Fitting an antibody Fv to an arginine-rich face of an HPF/RaiA protein

How do you bind a surface crowded with arginines? Each carries a positive charge that wants a partner, but also a flat guanidinium group and a greasy stem that other side chains can lie against. That is the problem posed by this HPF/RaiA family ribosome-associated protein from Xanthomonadales, where the site runs across several strands and their adjoining loops. All structures and binding outcomes here come from computer prediction, with nothing measured at the bench.

Target sequence: MHVGIVGRGIALTQAINAYVQRKIAGALARHRNVLESVRMRLGDLNGPKGGRDKHCVLEVRARSLRPIVVREQHADLYAAIDRAAVRMDASLTRQRERRRSLRLRSIGVGRAD

Starting Fv: VH: QVQLQESGPGLVAPSQSLSITCTVSGFSLTSYDVNWVRQPPGKGLEWLGMIDFFGLTAYNSALKSRLSISKDNSKSQVFLKMNSLHTDDTARYYCAREDDRGLSYWGQGTTLTVSS VL: DIVLTQSPASLSASVGETVTITCRASGNVNGFLAWYQQKQGKSPQLLVYYASHLADGVPSRFSGSGSGTQYSLKINSLQPDDFGSYYCQHTWEDPSTFGGGTKLEIK

Co-folded model of the target and the binder:
Amino acid sequence: MHVGIVGRGIALTQAINAYVQRKIAGALARHRNVLESVRMRLGDLNGPKGGRDKHCVLEVRARSLRPIVVREQHADLYAAIDRAAVRMDASLTRQRERRRSLRLRSIGVGRAD
Amino acid sequence: QVQLQESGPGLVAPSQSLSITCTVSGFSLTSYDVNWVRQPPGKGLEWLGMIDFFGLTAYNSALKSRLSISKDNSKSQVFLKMNSLHTDDTARYYCAREDDRGLSYWGQGTTLTVSS
Amino acid sequence: DIVLTQSPASLSASVGETVTITCRASGNVNGFLAWYQQKQGKSPQLLVYYASHLADGVPSRFSGSGSGTQYSLKINSLQPDDFGSYYCQHTWEDPSTFGGGTKLEIK
Repeated sequence: MHVGIVGRGIALTQAINAYVQRKIAGALARHRNVLESVRMRLGDLNGPKGGRDKHCVLEVRARSLRPIVVREQHADLYAAIDRAAVRMDASLTRQRERRRSLRLRSIGVGRAD
Repeated sequence: QVQLQESGPGLVAPSQSLSITCTVSGFSLTSYDVNWVRQPPGKGLEWLGMIDFFGLTAYNSALKSRLSISKDNSKSQVFLKMNSLHTDDTARYYCAREDDRGLSYWGQGTTLTVSS
Repeated sequence: DIVLTQSPASLSASVGETVTITCRASGNVNGFLAWYQQKQGKSPQLLVYYASHLADGVPSRFSGSGSGTQYSLKINSLQPDDFGSYYCQHTWEDPSTFGGGTKLEIK
């Protein structure tokens, strides 16, 4: 699985790229069979001046689901990435379970027999 | 009710600067990205740039030396500024709200004519 | 920058026909591709997002497909209201770009 990364106001180093690829592959591993694409936007509004607000927007397209977007802000970029990954896993889990329940009710599988 | 409305000068002389204001309502600029798109008469759509919910910008590569996008979240306004206008900058200018689906809401656009 | 090449640039078709418009990207856009319809004198309207999802209110005779660098918009059973211009757009990376457009005219 490859994560597309876009940086705004931040330099995308090899270390950041490697961390994102490893972290997201691990965090979303149980969803791999339905993942179609993953993109992360990283930014730092204030740069070197202070306010040091880093943000991470993680976008996932998965089969049979609407796109899921998670936004995180933190003083530390890696913490923003970590928190976005955790929330995306939880959101994917909730949406997959909701979709499965709706599909089963719609076709009556549990009631046909 | 989501709305976007562009307002600008209409007619500007070459070499001068353009300032167009996009006034939005029905949503917060801290929750959505705003894009600028132009369309010269009889031609296709050209992406100019955007300002994200966080305040960071991206620009069309060919125009970025002349473009500046900014916003005032409290006034619900997004600003497009372009320097050193050419007659080729004559176009209809749109602002559009980007969400998780794309450019879902567009203003009606405002026409800029650059003429000597 | 990723360049989007639309084909055809213009197309004449009759009501009831099925047409397909293509969008080829110079680099992988990973399904971050949208389609817009623009009728003469009007603002563009979103038809398809993330390559294959219909925007709200868009008739099911429209469908989008594709992956990687190749994307298509298909319009089944053309109606009079479908004539106009169509544009693809990618948002995979900065800068975002539009395709050159396809003008769909009544034959």

Antibody residues are marked HC (heavy chain) or LC (light chain) and numbered sequentially along each chain. Unmarked residues are the target's. Each variant is compared with the parent, meaning the best design up to that point.

The first variant has glutamate in place of HC Asp52 and aspartate in place of LC Glu93. Relative to the parent, it probably binds far worse. HC Asp52, in CDR-H2, forms a salt bridge with Arg8, while LC Glu93, in CDR-L3, only grazes Val6 and Arg39. Both charges survive but their reach changes. The variant has no reliable docked structure, and neither substitution can be singled out.

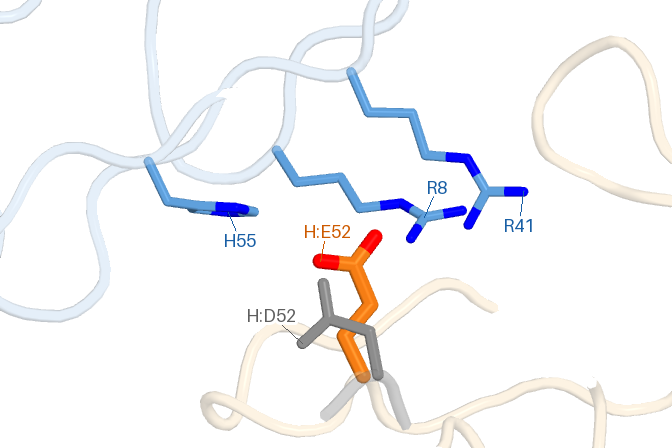
Glutamate in place of HC Asp52 near Arg8, Arg41 and His55, overlaid on the parent's pose, with the old side chain gray, the new one orange and target residues blue. Here and below, any dashes link polar atoms that lie close in one sampled model; the text follows the consensus of the predictions, so the two can differ.

Tyrosine in place of HC Phe54, together with arginine in place of LC Tyr50, is expected to lower affinity sharply. HC Phe54 rests against Leu45, Asp53, His55 and Gln73. LC Tyr50, in CDR-L2, hydrogen bonds to Glu59 and lies against Arg61 and Pro67. The model cannot place this variant convincingly. A positive charge beside Arg61 is a plausible culprit, but so is the added hydroxyl.

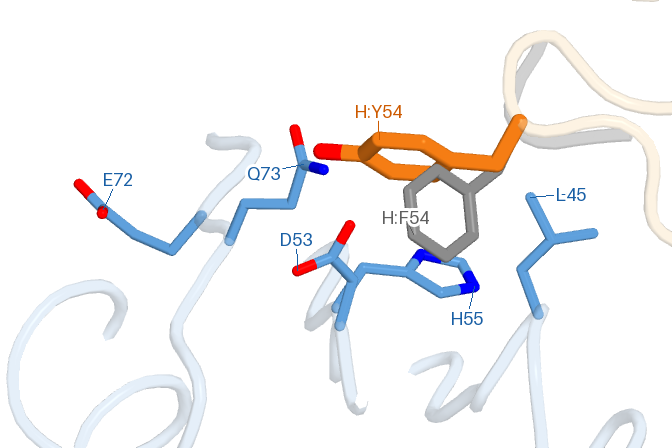
Tyrosine in place of HC Phe54, overlaid on the parent's pose near Leu45, Asp53, His55 and Gln73.

For threonine in place of HC Asp100, the prediction is a major setback. This CDR-H3 aspartate only brushes Pro67 and Val69, so its contacts don't explain why the docking becomes uncertain. Its negative charge may matter near such a basic surface, or it may help shape the loop.

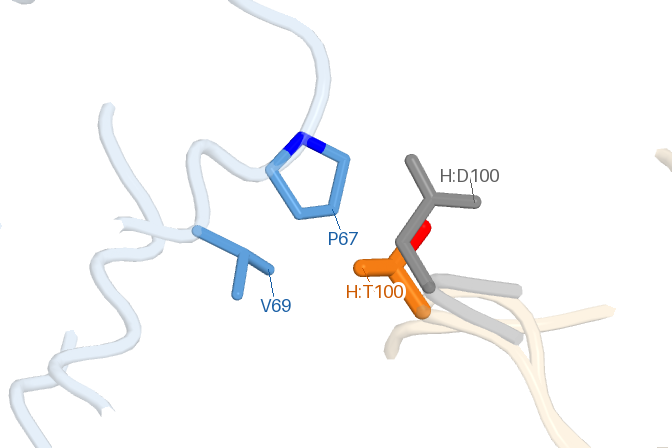
Threonine in place of HC Asp100, overlaid on the parent's pose near Pro67 and Val69.

With tyrosines in place of both LC Phe32 and LC Trp92, the Fv is modelled as a much weaker binder. Both original rings lie against Arg39, and LC Trp92, in CDR-L3, also covers Gly4 and makes a backbone hydrogen bond to Arg39. No dependable complex emerges, so being aromatic is apparently not enough for at least one of these positions.

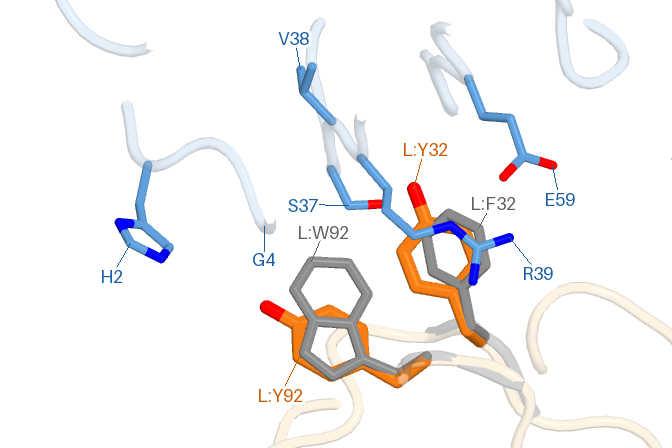
Tyrosines in place of LC Phe32 and LC Trp92, overlaid on the parent's pose near Gly4, Val38 and Arg39.

Introduced into the parent, valine in place of HC Leu56 is a large predicted setback for binding. This CDR-H2 leucine spreads across Arg8, Gly43, Asp44, Leu45 and His55, and the variant's placement is uncertain. Valine is hydrophobic too, but it is shorter and branches next to the backbone, so it likely cannot fill the same space.

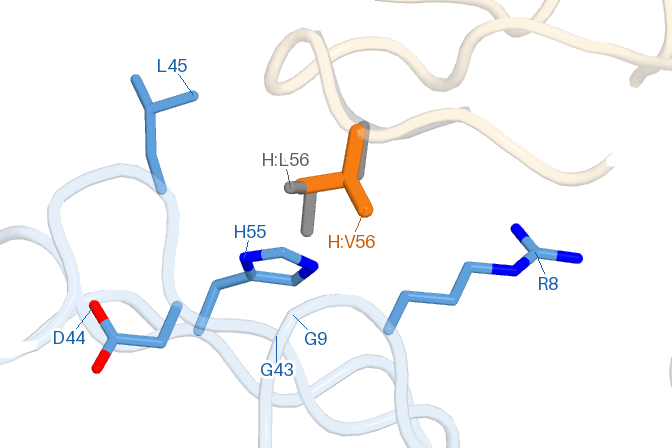
Valine in place of HC Leu56, with Arg8, Gly43, Asp44, Leu45 and His55.

Compared with the parent, a variant with histidine in place of LC Tyr49 probably binds much worse. This framework tyrosine sits against Pro67, and aromatic rings make good partners for proline. The smaller, more polar imidazole may cover it poorly, though there is no trustworthy structure to check.

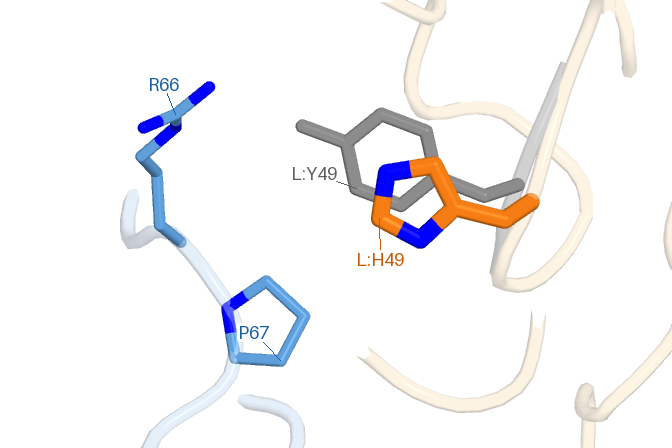
Histidine in place of LC Tyr49, overlaid on the parent's pose near Arg66 and Pro67.

Proline in place of HC Gly55, combined with tyrosine in place of LC Phe32, is expected to cut affinity steeply. HC Gly55 hardly touches Leu45, but proline could distort the CDR-H2 turn between HC Phe54 and HC Leu56. LC Phe32, in CDR-L1, rests on Arg39. The docking is again unresolved, and because tyrosine here has only appeared alongside other substitutions, its own effect is unknown.

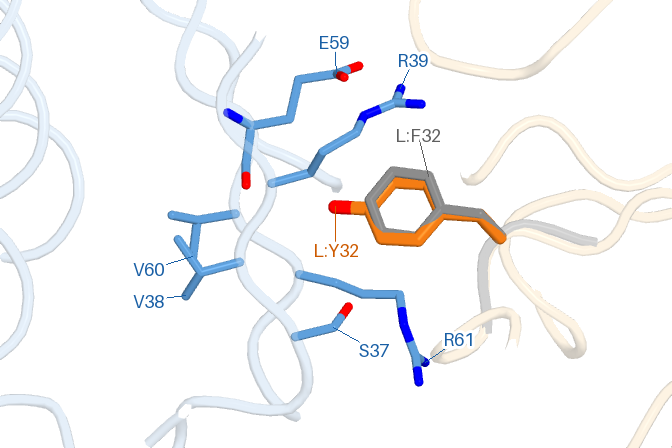
Tyrosine in place of LC Phe32, overlaid on the parent's pose near Arg39, Glu59 and Arg61.

The computed verdict on asparagine in place of LC Tyr50 is a severe setback. Asparagine can hydrogen bond, as the tyrosine does with Glu59, but it is short and has no ring to lay against Arg61 and Pro67. That may be why no convincing complex forms.

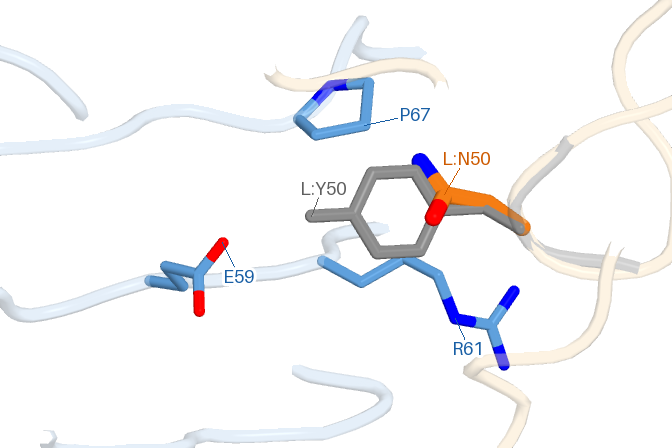
Asparagine in place of LC Tyr50, overlaid on the parent's pose near Glu59, Arg61 and Pro67.

The variant with leucine in place of HC Phe54 and methionine in place of LC Thr91 is predicted to be a far weaker binder. The first substitution removes the ring from the patch around Leu45 and His55. The second puts a longer side chain where CDR-L3 makes a backbone hydrogen bond to Arg39. Either could account for the model's failure to settle on a binding mode.

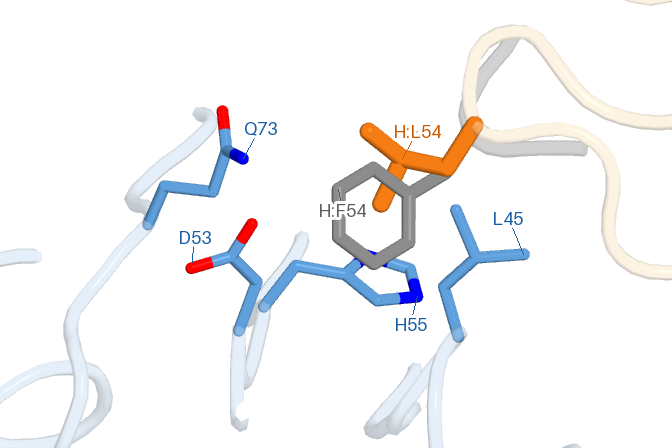
Leucine in place of HC Phe54, overlaid on the parent's pose near Leu45, Asp53, His55 and Gln73.

Put into the parent, histidine in place of LC Tyr50 is a predicted improvement for binding. It keeps the hydrogen bond to Glu59 and the packing on Arg61 and Pro67, and adds a backbone hydrogen bond to Arg61. Nearby, LC Asn30 gains a backbone hydrogen bond to Arg61, LC Phe32 now lies against that arginine, and LC Trp92 reaches Val38. HC Ser31 loses its backbone hydrogen bond to Arg71. My reading is that a compact ring lets the light chain settle closer while preserving the flat surface that asparagine lacks. This variant becomes the parent.

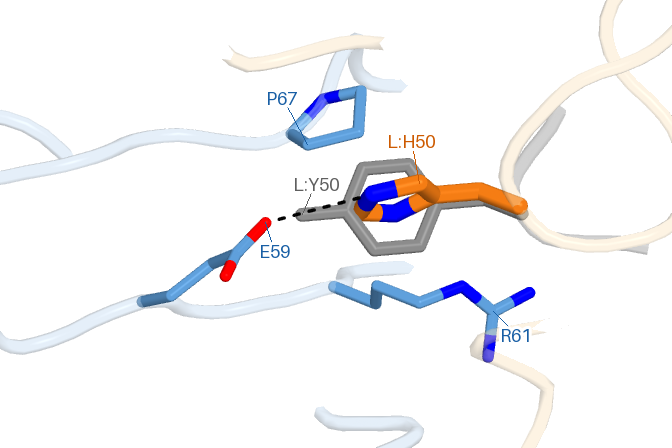
Histidine in place of LC Tyr50, with Glu59, Arg61 and Pro67.

Against this parent, serines in place of HC Leu56 and LC His53 probably make binding far worse. LC His53, in CDR-L2, only skims Leu65, whereas HC Leu56 covers Arg8, Gly43, Asp44 and Leu45. The variant cannot be placed reliably. Given the valine result, I suspect the loss of the leucine, though the two substitutions aren't separated.

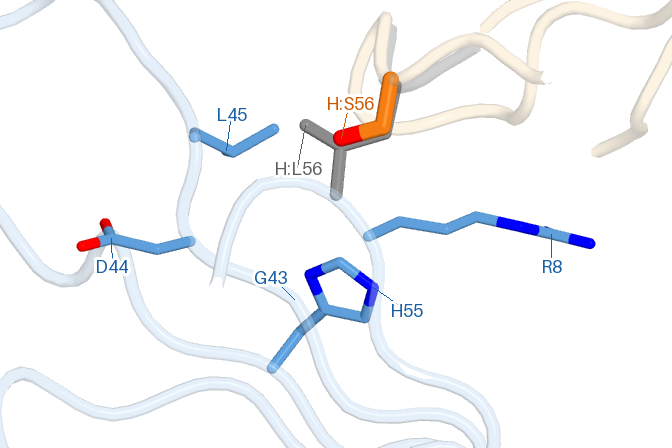
Serine in place of HC Leu56, overlaid on the parent's pose near Arg8, Gly43, Asp44 and Leu45.

Leucine in place of HC Ala58, along with methionine in place of LC Phe32, is expected to reduce affinity greatly. HC Ala58, in CDR-H2, has only a glancing contact with Arg8, while LC Phe32 now lies against Arg39, Glu59 and Arg61. No clear docking results. Leucine may crowd Arg8, or flexible methionine may be a poor stand-in for a flat ring between arginines.

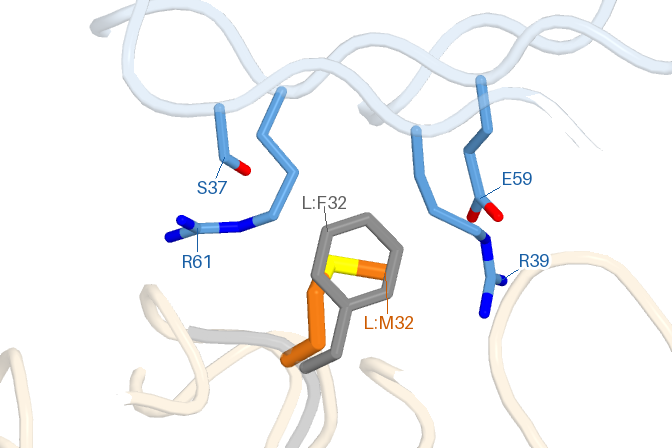
Methionine in place of LC Phe32, overlaid on the parent's pose near Arg39, Glu59 and Arg61.

For glutamine in place of HC Arg101, the prediction is an improvement. The CDR-H3 arginine sits close to Arg66, positive against positive, whereas the neutral glutamine makes only faint contact with it. No new bond appears, so the gain likely comes from relieving repulsion. This substitution is carried forward with LC His50.

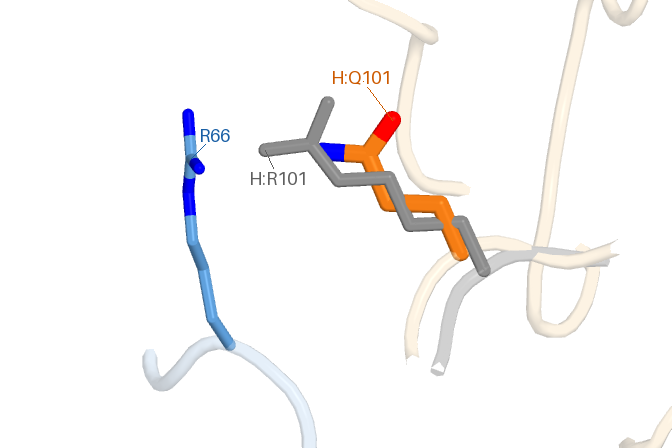
Glutamine in place of HC Arg101, with Arg66.

With glutamate in place of HC Asp52 as its only substitution, the next variant is modelled as a much weaker binder than the parent. The aspartate pairs with Arg8, and the glutamate version has no credible docked structure. In this setting the extra methylene may put the carboxylate out of position.

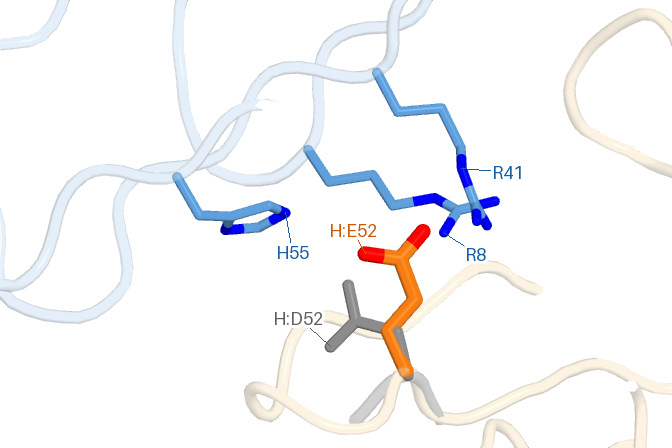
Glutamate in place of HC Asp52, overlaid on the parent's pose near Arg8, Arg41 and His55.

Introduced together, glutamate in place of HC Asp52 and tryptophan in place of LC His53 are a large predicted improvement for binding. Where the aspartate paired only with Arg8, HC Glu52 lies along Arg8, forms salt bridges with Arg8 and Arg41, and hydrogen bonds to His55. Where LC His53 rested on Pro67 in this parent, the broad indole covers Ser64, Leu65, Arg66 and Pro67. HC Phe53 loses contact with Val57 and Arg71, and HC Leu56 with His55. Since glutamate alone fares so badly, its value evidently depends on the tryptophan, which perhaps anchors a pose that suits the longer acid. Tryptophan is never tried alone, so their shares of the gain are unknown. Both are kept.

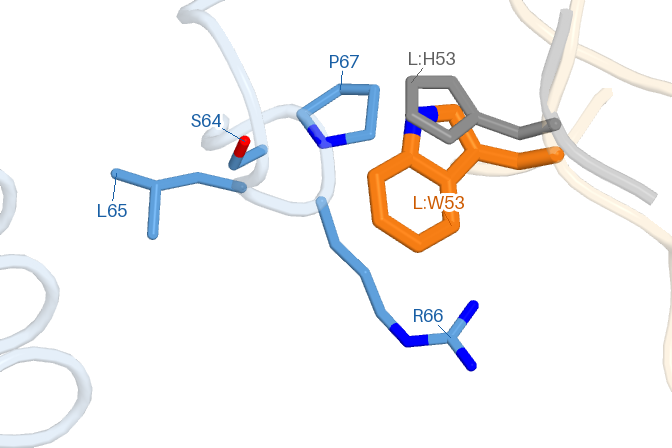
Tryptophan in place of LC His53, with Ser64, Leu65, Arg66 and Pro67.

That variant is the best overall, carrying HC Glu52, HC Gln101, LC His50 and LC Trp53. Its interface is modelled with confidence, and it is predicted to bind far better than the starting Fv.

Final Fv: VH: QVQLQESGPGLVAPSQSLSITCTVSGFSLTSYDVNWVRQPPGKGLEWLGMIEFFGLTAYNSALKSRLSISKDNSKSQVFLKMNSLHTDDTARYYCAREDDQGLSYWGQGTTLTVSS VL: DIVLTQSPASLSASVGETVTITCRASGNVNGFLAWYQQKQGKSPQLLVYHASWLADGVPSRFSGSGSGTQYSLKINSLQPDDFGSYYCQHTWEDPSTFGGGTKLEIK

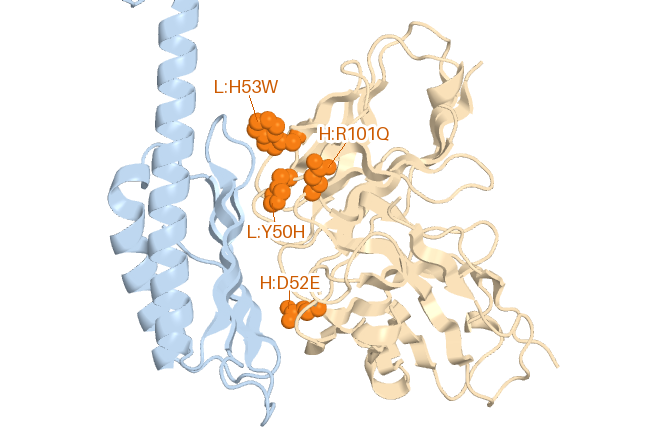
The final complex, with the target pale blue, the Fv pale orange and side chains that differ from the start as orange spheres.

So what does this target want? The predictions favor acids facing its arginines: HC Asp33 at Arg41, LC Asp94 at Arg8, HC Glu52 between those arginines when LC Trp53 is present, and HC Asp100, which ends up paired with Arg71. Beside Arg66, they prefer neutral glutamine at HC 101.

They also favor close packing. LC Phe32 and LC Trp92 lay rings against Arg39, which is further held by backbone hydrogen bonds from CDR-L3. LC His50 supplies a compact polar ring for Arg61, LC Tyr49 and LC Trp53 cover the loop around Pro67, and HC Phe54 and HC Leu56 provide hydrophobic bulk near Leu45.

They argue against positive charge near Arg66, shrinking HC Leu56 or LC Tyr49, and giving up the ring at LC 50 or the acid at HC 100. Avoid assuming that a conservative substitution is safe, too: the same aspartate-to-glutamate change is predicted to be very costly alone and belongs to the best design when paired.